The target is an RNA-binding S4 domain-containing protein from Pseudomonadota. Its site spans short helices and loops, where arginines and lysines surround an exposed tryptophan. The binder is a helical miniprotein of 86 residues.

Target sequence: MVRLDKWLWAARFFKTRSAAQQAIEGGKVKLNGERTKPARDLKPGDTLVIHIGDHEWVIVVARLSDRRGPASVARTLYEEDPASHARRQEQVANRRLMSEPAAGRHGRPTKRERRLLERWRRSG

Starting binder: MLEEFYRELERAMGLGNNVLWDKGDRMSEEEIRRVVREAVELYRRIYRKYAALGFSEEMLRPLEEEIREVREEGEDFIREKRRAAQ

Folding the sequences together gives this model.
């Protein structure tokens, strides 16, 4: 059993416990279409709609975790709705100087690093 | 090498960030600062080790962010304690 607030932190949607709890209590997080509480237990397959700033994330919980790990591991905890992903990518593209295709300039893993991380995910 | 790097990173997070989440509301300000300092030292040690082994700056950049995040989380718990005491 993993609390919603801890899972959101483990998945790196929020940086701190207080931020996760405030977002949930403030209605920025919907669980299966409804307002919810920080202590709510999650299940794989639950749908979350998460508002962070001007961004909306629509995701399905893929795995439970109560431990925050590196970003590559955190991304394995959920599957994002393609429309949600497309809207966020459009916003990122408006800052193309900051998200240029050259590997490594903005903290993004290189193509080689992505292959290694993908292999690590499958093995683990 | 890469698997070991991520294991060391996860261990450091387990001793820092994850401890703050699990126990930070029950820790004194002094204990929180100690846990943060120790986590930062672990992240810096990992950085130096893997830089010496030839890891790129891009692979090592997440350690700088982890240092910022563990400090921010520690400060957030300290703020919460001070607010609750009023």
């Amino acid at each position: 059993m993993v609390r919603l607030d801890k899972w959101l932190w483990a998945a790196r949607f929020f940086k701190t416990r207080s931020a996760a709890q405030q977002a949930i209590e403030g209605g920025k997080v919907k669980l299966n279409g409804e307002r919810t509480k920080p202590a709510r237990d999650l299940k794989p397959g639950d749908t979350l709609v998460i508002h962070i700033g001007d961004h909306e994330w629509v995701i399905v919980v893929a795995r439970l975790s109560d431990r925050r790990g590196p970003a590559s591991v955190a991304r394995t905890l959920y599957e994002e709705d393609p429309a949600s992903h497309a809207r966020r990518q459009e916003q990122v593209a408006n800052r193309r100087l900051m998200s240029e295709p050259a590997a490594g300039r903005h903290g993004r893993p290189t193509k080689r690093e992505r292959r290694l991380l993908e292999r690590w995910r499958r093995s683990g | 090498m890469l698997e070991e790097f991520y294991r060391e990173l996860e261990r450091a997070m387990g001793l820092g960030n994850n401890v703050l989440w699990d126990k930070g509301d029950r820790m004194s300000e002094e204990e929180i600062r100690r846990v943060v300092r120790e986590a930062v030292e672990l992240y810096r040690r990992i950085y130096r080790k893997y830089a010496a082994l030839g890891f790129s700056e891009e692979m090592l950049r997440p350690l700088e962010e982890e240092i910022r995040e563990v400090r921010e989380e520690g400060e957030d718990f300290i703020r919460e304690k001070r607010r609750a005491a009023q």

At the start, the binder's first helix lies along target K6, W9, R17 and the loop from R67 to P70, while its third helix meets target R12, W9 and T16. All structures and binding effects here are model predictions, so experiments might show something different. Each trial modifies the current lead, initially the starting binder, and is compared with it.

## Trial 1

Q: What happens with M13W and N18Y in the first helix?

A: The pair is predicted to be strongly deleterious. Binder M13 rests against target R68 and G69, while binder N18 touches target W9 and R67 and hydrogen-bonds to the R68 backbone. The variant cannot be placed reliably. Either aromatic ring might crowd this loop.

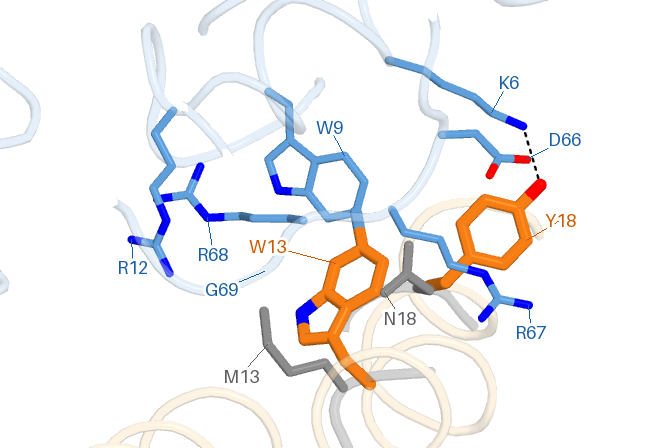
N18Y and M13W near target W9, R67, R68 and G69, with old side chains gray, new ones orange and target residues blue. Throughout, dashed lines are the polar contacts of just the one model drawn; only those that persist from model to model count as bonds in the text.

## Trial 2

Q: How do M13E and N17W fare?

A: They are predicted to be strongly deleterious, and no trustworthy pose emerges. Glutamate puts a charge where methionine lay against the target loop, and tryptophan adds bulk where asparagine only grazed target W9. Either could be responsible.

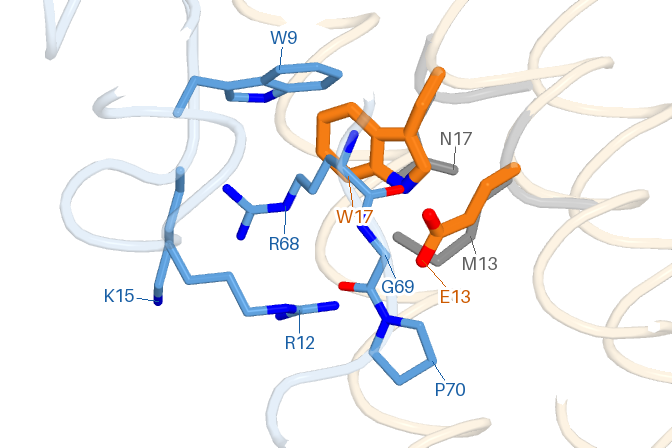
M13E and N17W laid onto the earlier pose, near target W9, R68, G69 and P70.

## Trial 3

Q: What about N18W with E66K in the third helix?

A: A strongly deleterious effect is predicted, with the binder's placement uncertain. N18W removes the amide that bonds to the target R68 backbone. E66K turns a salt-bridge partner of target R12 into a like charge, which could repel it.

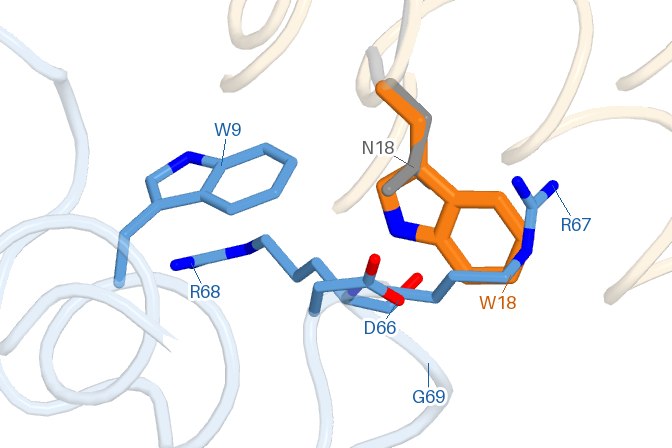
N18W laid onto the earlier pose, near target W9, R67, R68 and G69.

## Trial 4

Q: What follows from E3F and N18D?

A: This combination is predicted to be strongly deleterious and yields no dependable pose. Binder E3 has no lasting contact to lose. Aspartate matches asparagine in size but cannot donate a side-chain hydrogen bond, which may matter beside the target R68 backbone, though E3F could also contribute.

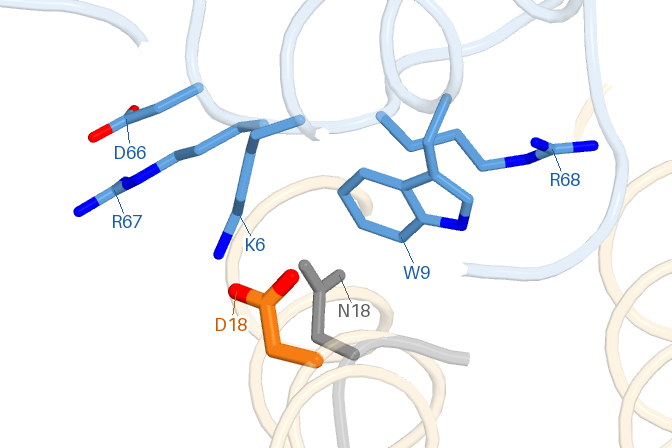
N18D near target K6, W9, R67 and R68.

## Trial 5

Q: What does E69D do alone?

A: It is predicted to be neutral. The shorter acid in the third helix keeps the salt bridges to target R12 and R68, whose flexible side chains can presumably adjust. The starting binder remains the current lead.

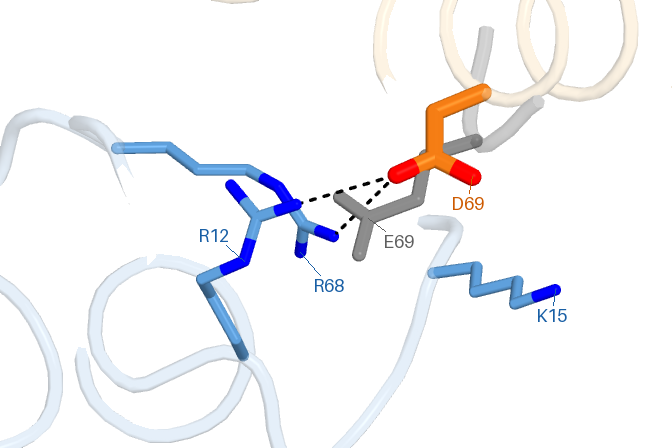
E69D near target R12, K15 and R68.

## Trial 6

Q: How does the binder respond to E3I and E66T?

A: The prediction is deleterious, with no reliable pose. Position 3 starts without a stable target contact, whereas threonine at 66 gives up the charge that pairs with target R12. Both new residues are also beta-branched, which can weaken a helix.

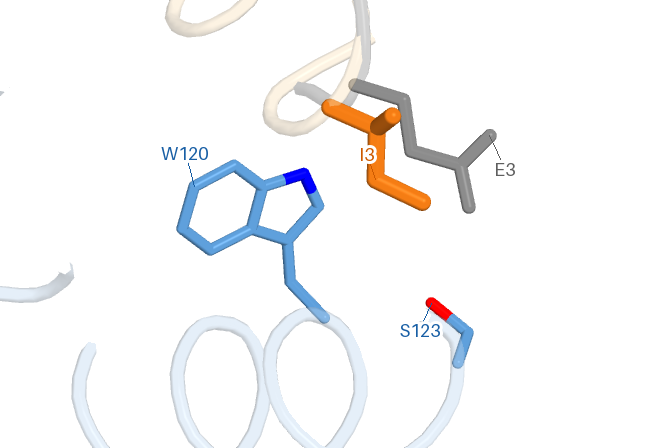
E3I laid onto the earlier pose, near target W120 and S123.

## Trial 7

Q: What comes of G14D and E73M?

A: Together they are predicted to be beneficial, and both enter the current lead. Binder G14 only brushes target R67, but aspartate forms a salt bridge with it. Methionine at 73 still lies against target W9, giving up glutamate's hydrogen bond there and its contact with target T16.

Elsewhere, binder N17 settles against target W9, binder E65 pairs with target K15, and binder E72 reaches target T16 as binder D76 loses its hydrogen bond to it. The new charge pairing and the nonpolar cover for tryptophan are both plausible gains.

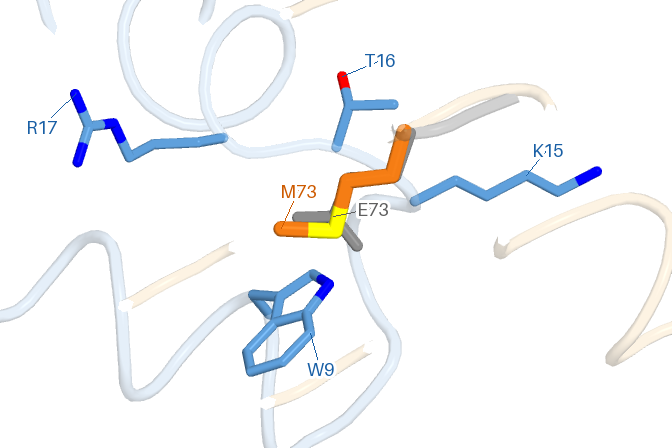
E73M near target W9, K15, T16 and R17.

## Trial 8

Q: What is the effect of E10M and E69Y?

A: They are predicted to be neutral and are not kept. Methionine extends position 10's contact from target P70 to R67, G69 and W120. Tyrosine trades the salt bridges with target R12 and R68 for hydrogen bonds to target W9 and the K15 backbone. The binder shifts, gaining contacts near its N-terminus and losing some along its third helix, so the changes may cancel.

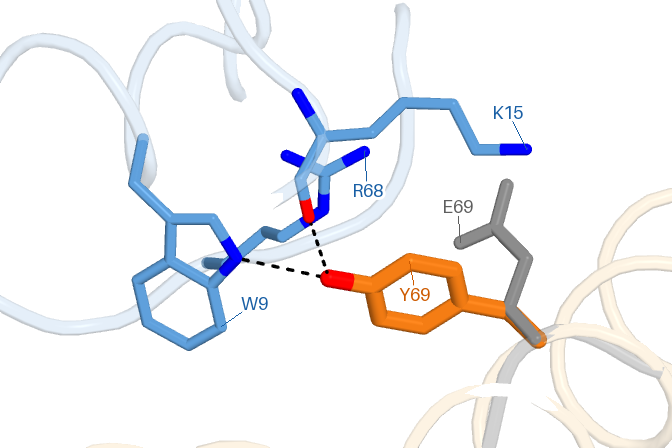
E69Y near target W9, K15 and R68, with the old binder laid onto the new pose.

## Trial 9

Q: How does N17A fare alone?

A: This substitution is predicted to be beneficial and joins the current lead. Alanine keeps the contact with target W9, and binder M13 gains one with target R68. A small, helix-favoring methyl group probably suits the tryptophan ring better than a polar amide does.

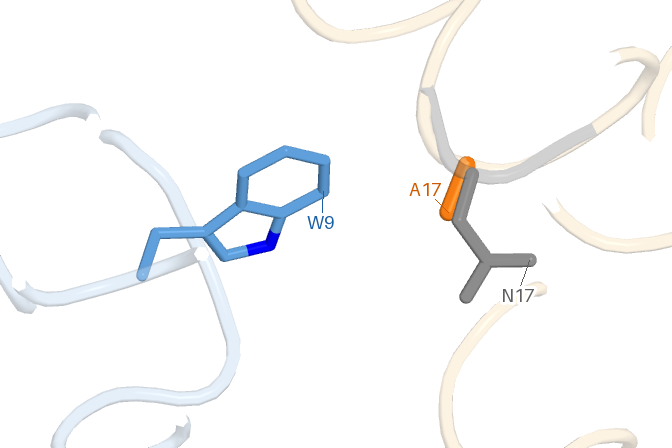
N17A near target W9, with the old binder laid onto the new pose.

## Trial 10

Q: What happens with E69A?

A: A neutral effect is predicted, so the current lead stands. Alanine loses the salt bridges to target R12 and R68 and the contact with K15, while binder N18 slips off target W9. These salt bridges apparently add little, perhaps because water competes for exposed charges.

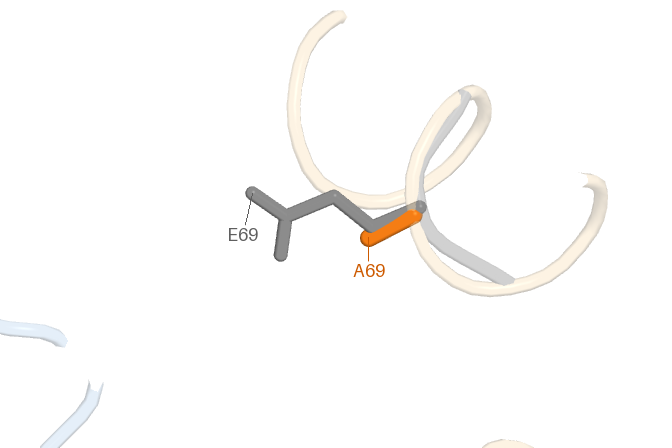
E69A with the old binder laid onto the new pose, and no target residue close enough to draw.

## Trial 11

Q: What about A17L and D76E?

A: The pair is predicted to be deleterious. Leucine touches target W9 just as alanine does. In the current lead, binder D76 hydrogen-bonds to the side chain and backbone of target S18, but the longer glutamate bonds to target T16 instead. That exchange or leucine's bulk could explain the decline.

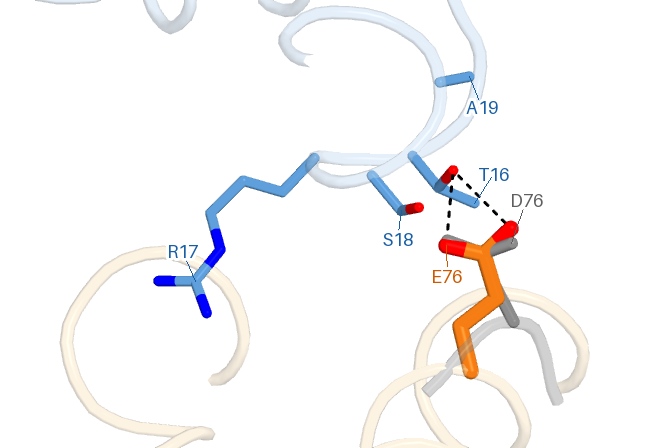
D76E near target T16, R17, S18 and A19.

## Trial 12

Q: What results from M1G with E69D?

A: The combination is predicted to be beneficial, and both are carried forward. Neither residue at the binder's first position holds on to the target. Aspartate keeps the salt bridges to target R12 and R68 but stops touching K15. E69D alone was neutral in an earlier background, and the contacts do not explain this gain.

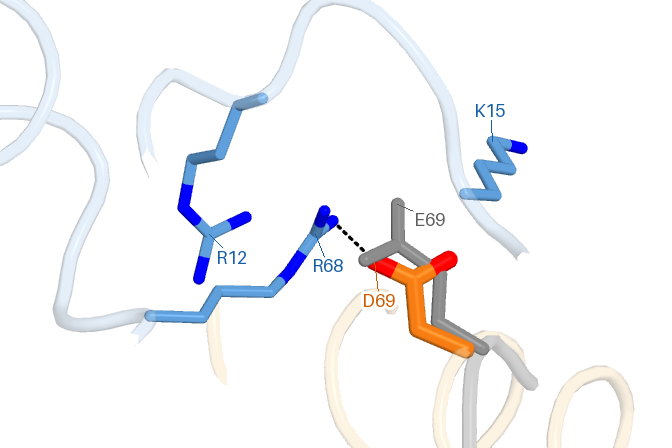
E69D near target R12, K15 and R68.

## Trial 13

Q: How do D22Y and F77Q turn out?

A: They are predicted to be strongly deleterious. Tyrosine touches target K6 and hydrogen-bonds to target D66, but the salt bridge with K6 is gone. Glutamine hardly reaches target R17, where phenylalanine offered a flat surface. Binder R68 also comes near the like charge of target K15. The new hydrogen bonds seem insufficient to offset these changes.

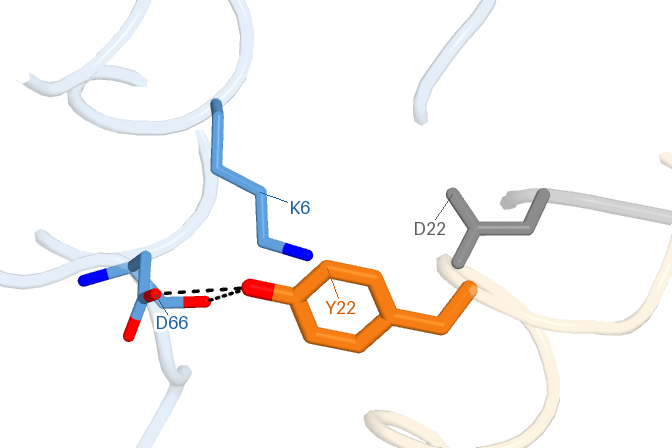
D22Y near target K6 and D66.

## Trial 14

Q: What does W21R do?

A: On its own, it is predicted to be strongly deleterious. Binder W21 nestles among target D5, K6, W9 and R17, and with arginine there the complex cannot be modelled with confidence. Losing the ring while placing a positive charge among basic residues is the likely cause.

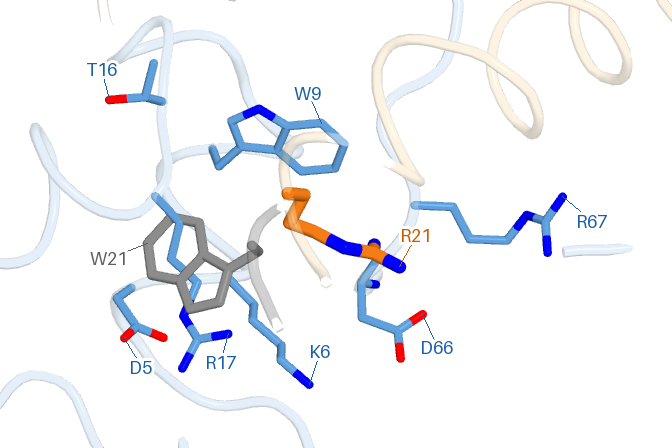
W21R near target D5, K6, W9 and R17.

## Trial 15

Q: And L9Y with W21Y?

A: These are predicted to be neutral and are left behind. Tyrosine at 9 meets target P70, as leucine does. Tyrosine at 21 stays against target K6, W9 and R17 and adds hydrogen bonds to the D5 and K6 backbone, although binder D76 loses its bond to the target S18 backbone. Set beside W21R, this suggests that position 21 needs an aromatic ring, not necessarily tryptophan.

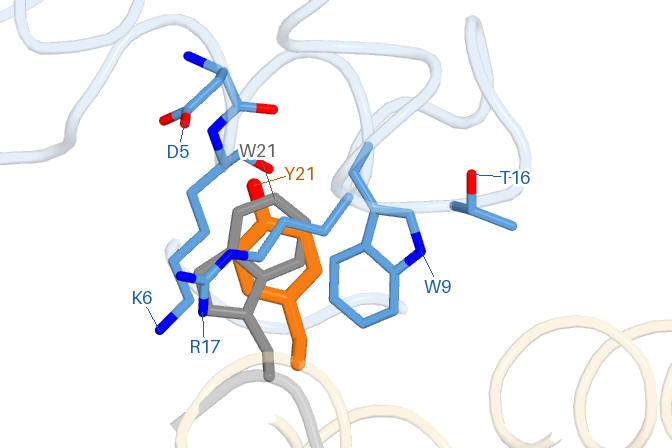
W21Y near target D5, K6, W9 and R17.

## Trial 16

Q: What is the effect of N18S and D69E?

A: The predicted effect is strongly deleterious. Serine only skims target W9, losing asparagine's contact with target R67 and its bond to the R68 backbone. Glutamate keeps the salt bridges to target R12 and R68. The pose moves, taking binder M13 off target P70 and binder D76 off the target S18 backbone. Every variant lacking N18 fares badly, though each carries a second substitution.

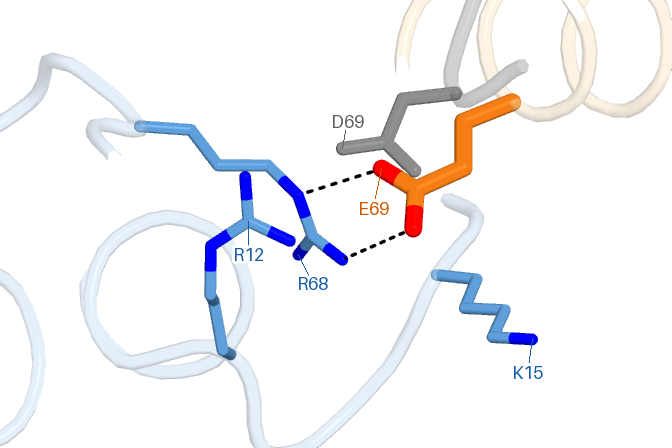
D69E near target R12, K15 and R68.

## Trial 17

Q: What comes of D14S and D76N?

A: Together they are predicted to be strongly deleterious. Serine gives up the salt bridge to target R67. Asparagine still bonds to the target S18 side chain but no longer to its backbone, and binder M13 leaves target P70. Both substitutions remove negative charge facing a basic site, so either may be costly.

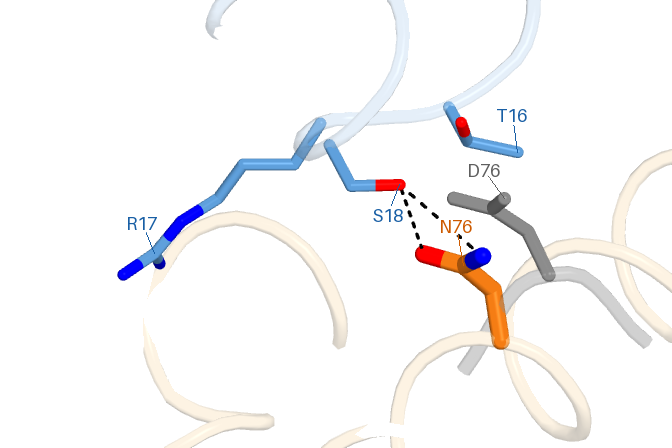
D76N near target T16, R17 and S18.

## Trial 18

Q: How do M13I and G24A fare?

A: They are predicted to be beneficial, and both are kept. Isoleucine adds target R68 to methionine's contacts with G69 and P70. Position 24 stays clear of the target, though alanine may steady the helix. As the pose shifts, binder N18 rests against target R68, binder D22 pairs with target R67, and binder D69 touches target K15. Either substitution could drive the gain.

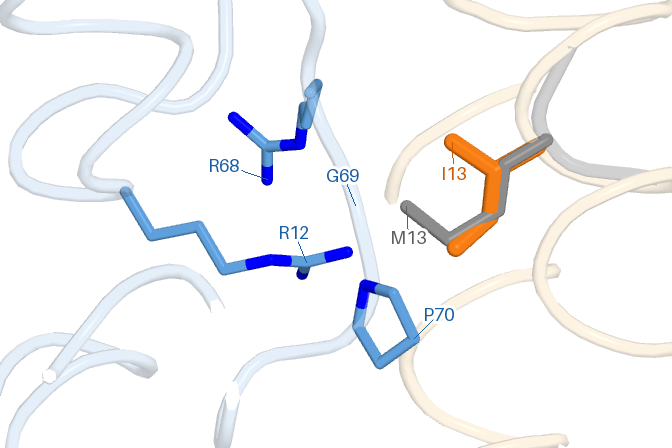
M13I near target R12, R68, G69 and P70, with the old binder laid onto the new pose.

## What this target wants

The best design comes from trial 18 and carries M1G, M13I, G14D, N17A, G24A, E69D and E73M. It is predicted to be far better than the start, with a confidently modelled interface.

Final binder: GLEEFYRELERAIDLGANVLWDKADRMSEEEIRRVVREAVELYRRIYRKYAALGFSEEMLRPLEEEIRDVREMGEDFIREKRRAAQ

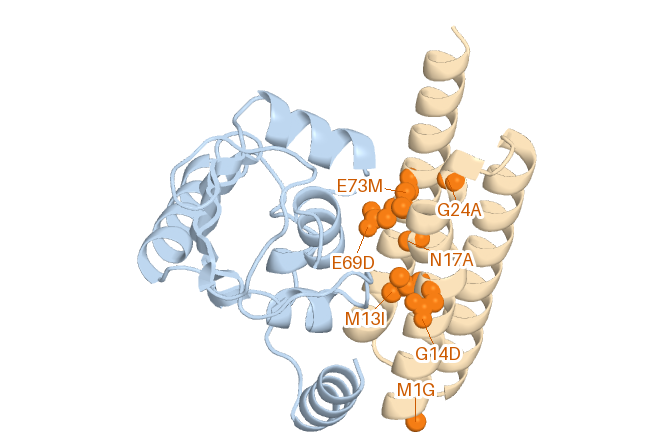
The whole final complex, with the target pale blue, the binder pale orange and side chains that differ from the start as orange spheres.

The predictions favor a largely nonpolar center around target W9: an aromatic ring at binder position 21, alanine at 17 and methionine at 73. Along the target loop from R67 to P70, they favor a medium-sized hydrophobic residue at 13 and asparagine at 18 to bond with the backbone. Binder Y6, L9 and E10 cover target P70, and binder F77 lies against target R17.

Around this center, the favored design answers positive charge with acids. Binder D14 pairs with target R67, D22 with K6 and R67, E66 with R12, and D25 and E80 with R17, while binder D76 hydrogen-bonds to target S18. Position 69 is permissive despite its salt bridges.

The predictions argue most directly against arginine at 21. Evidence from paired substitutions also cautions against replacing N18, putting bulk at 17, putting tryptophan or glutamate at 13, or removing the acids at 14, 22, 66 and 76.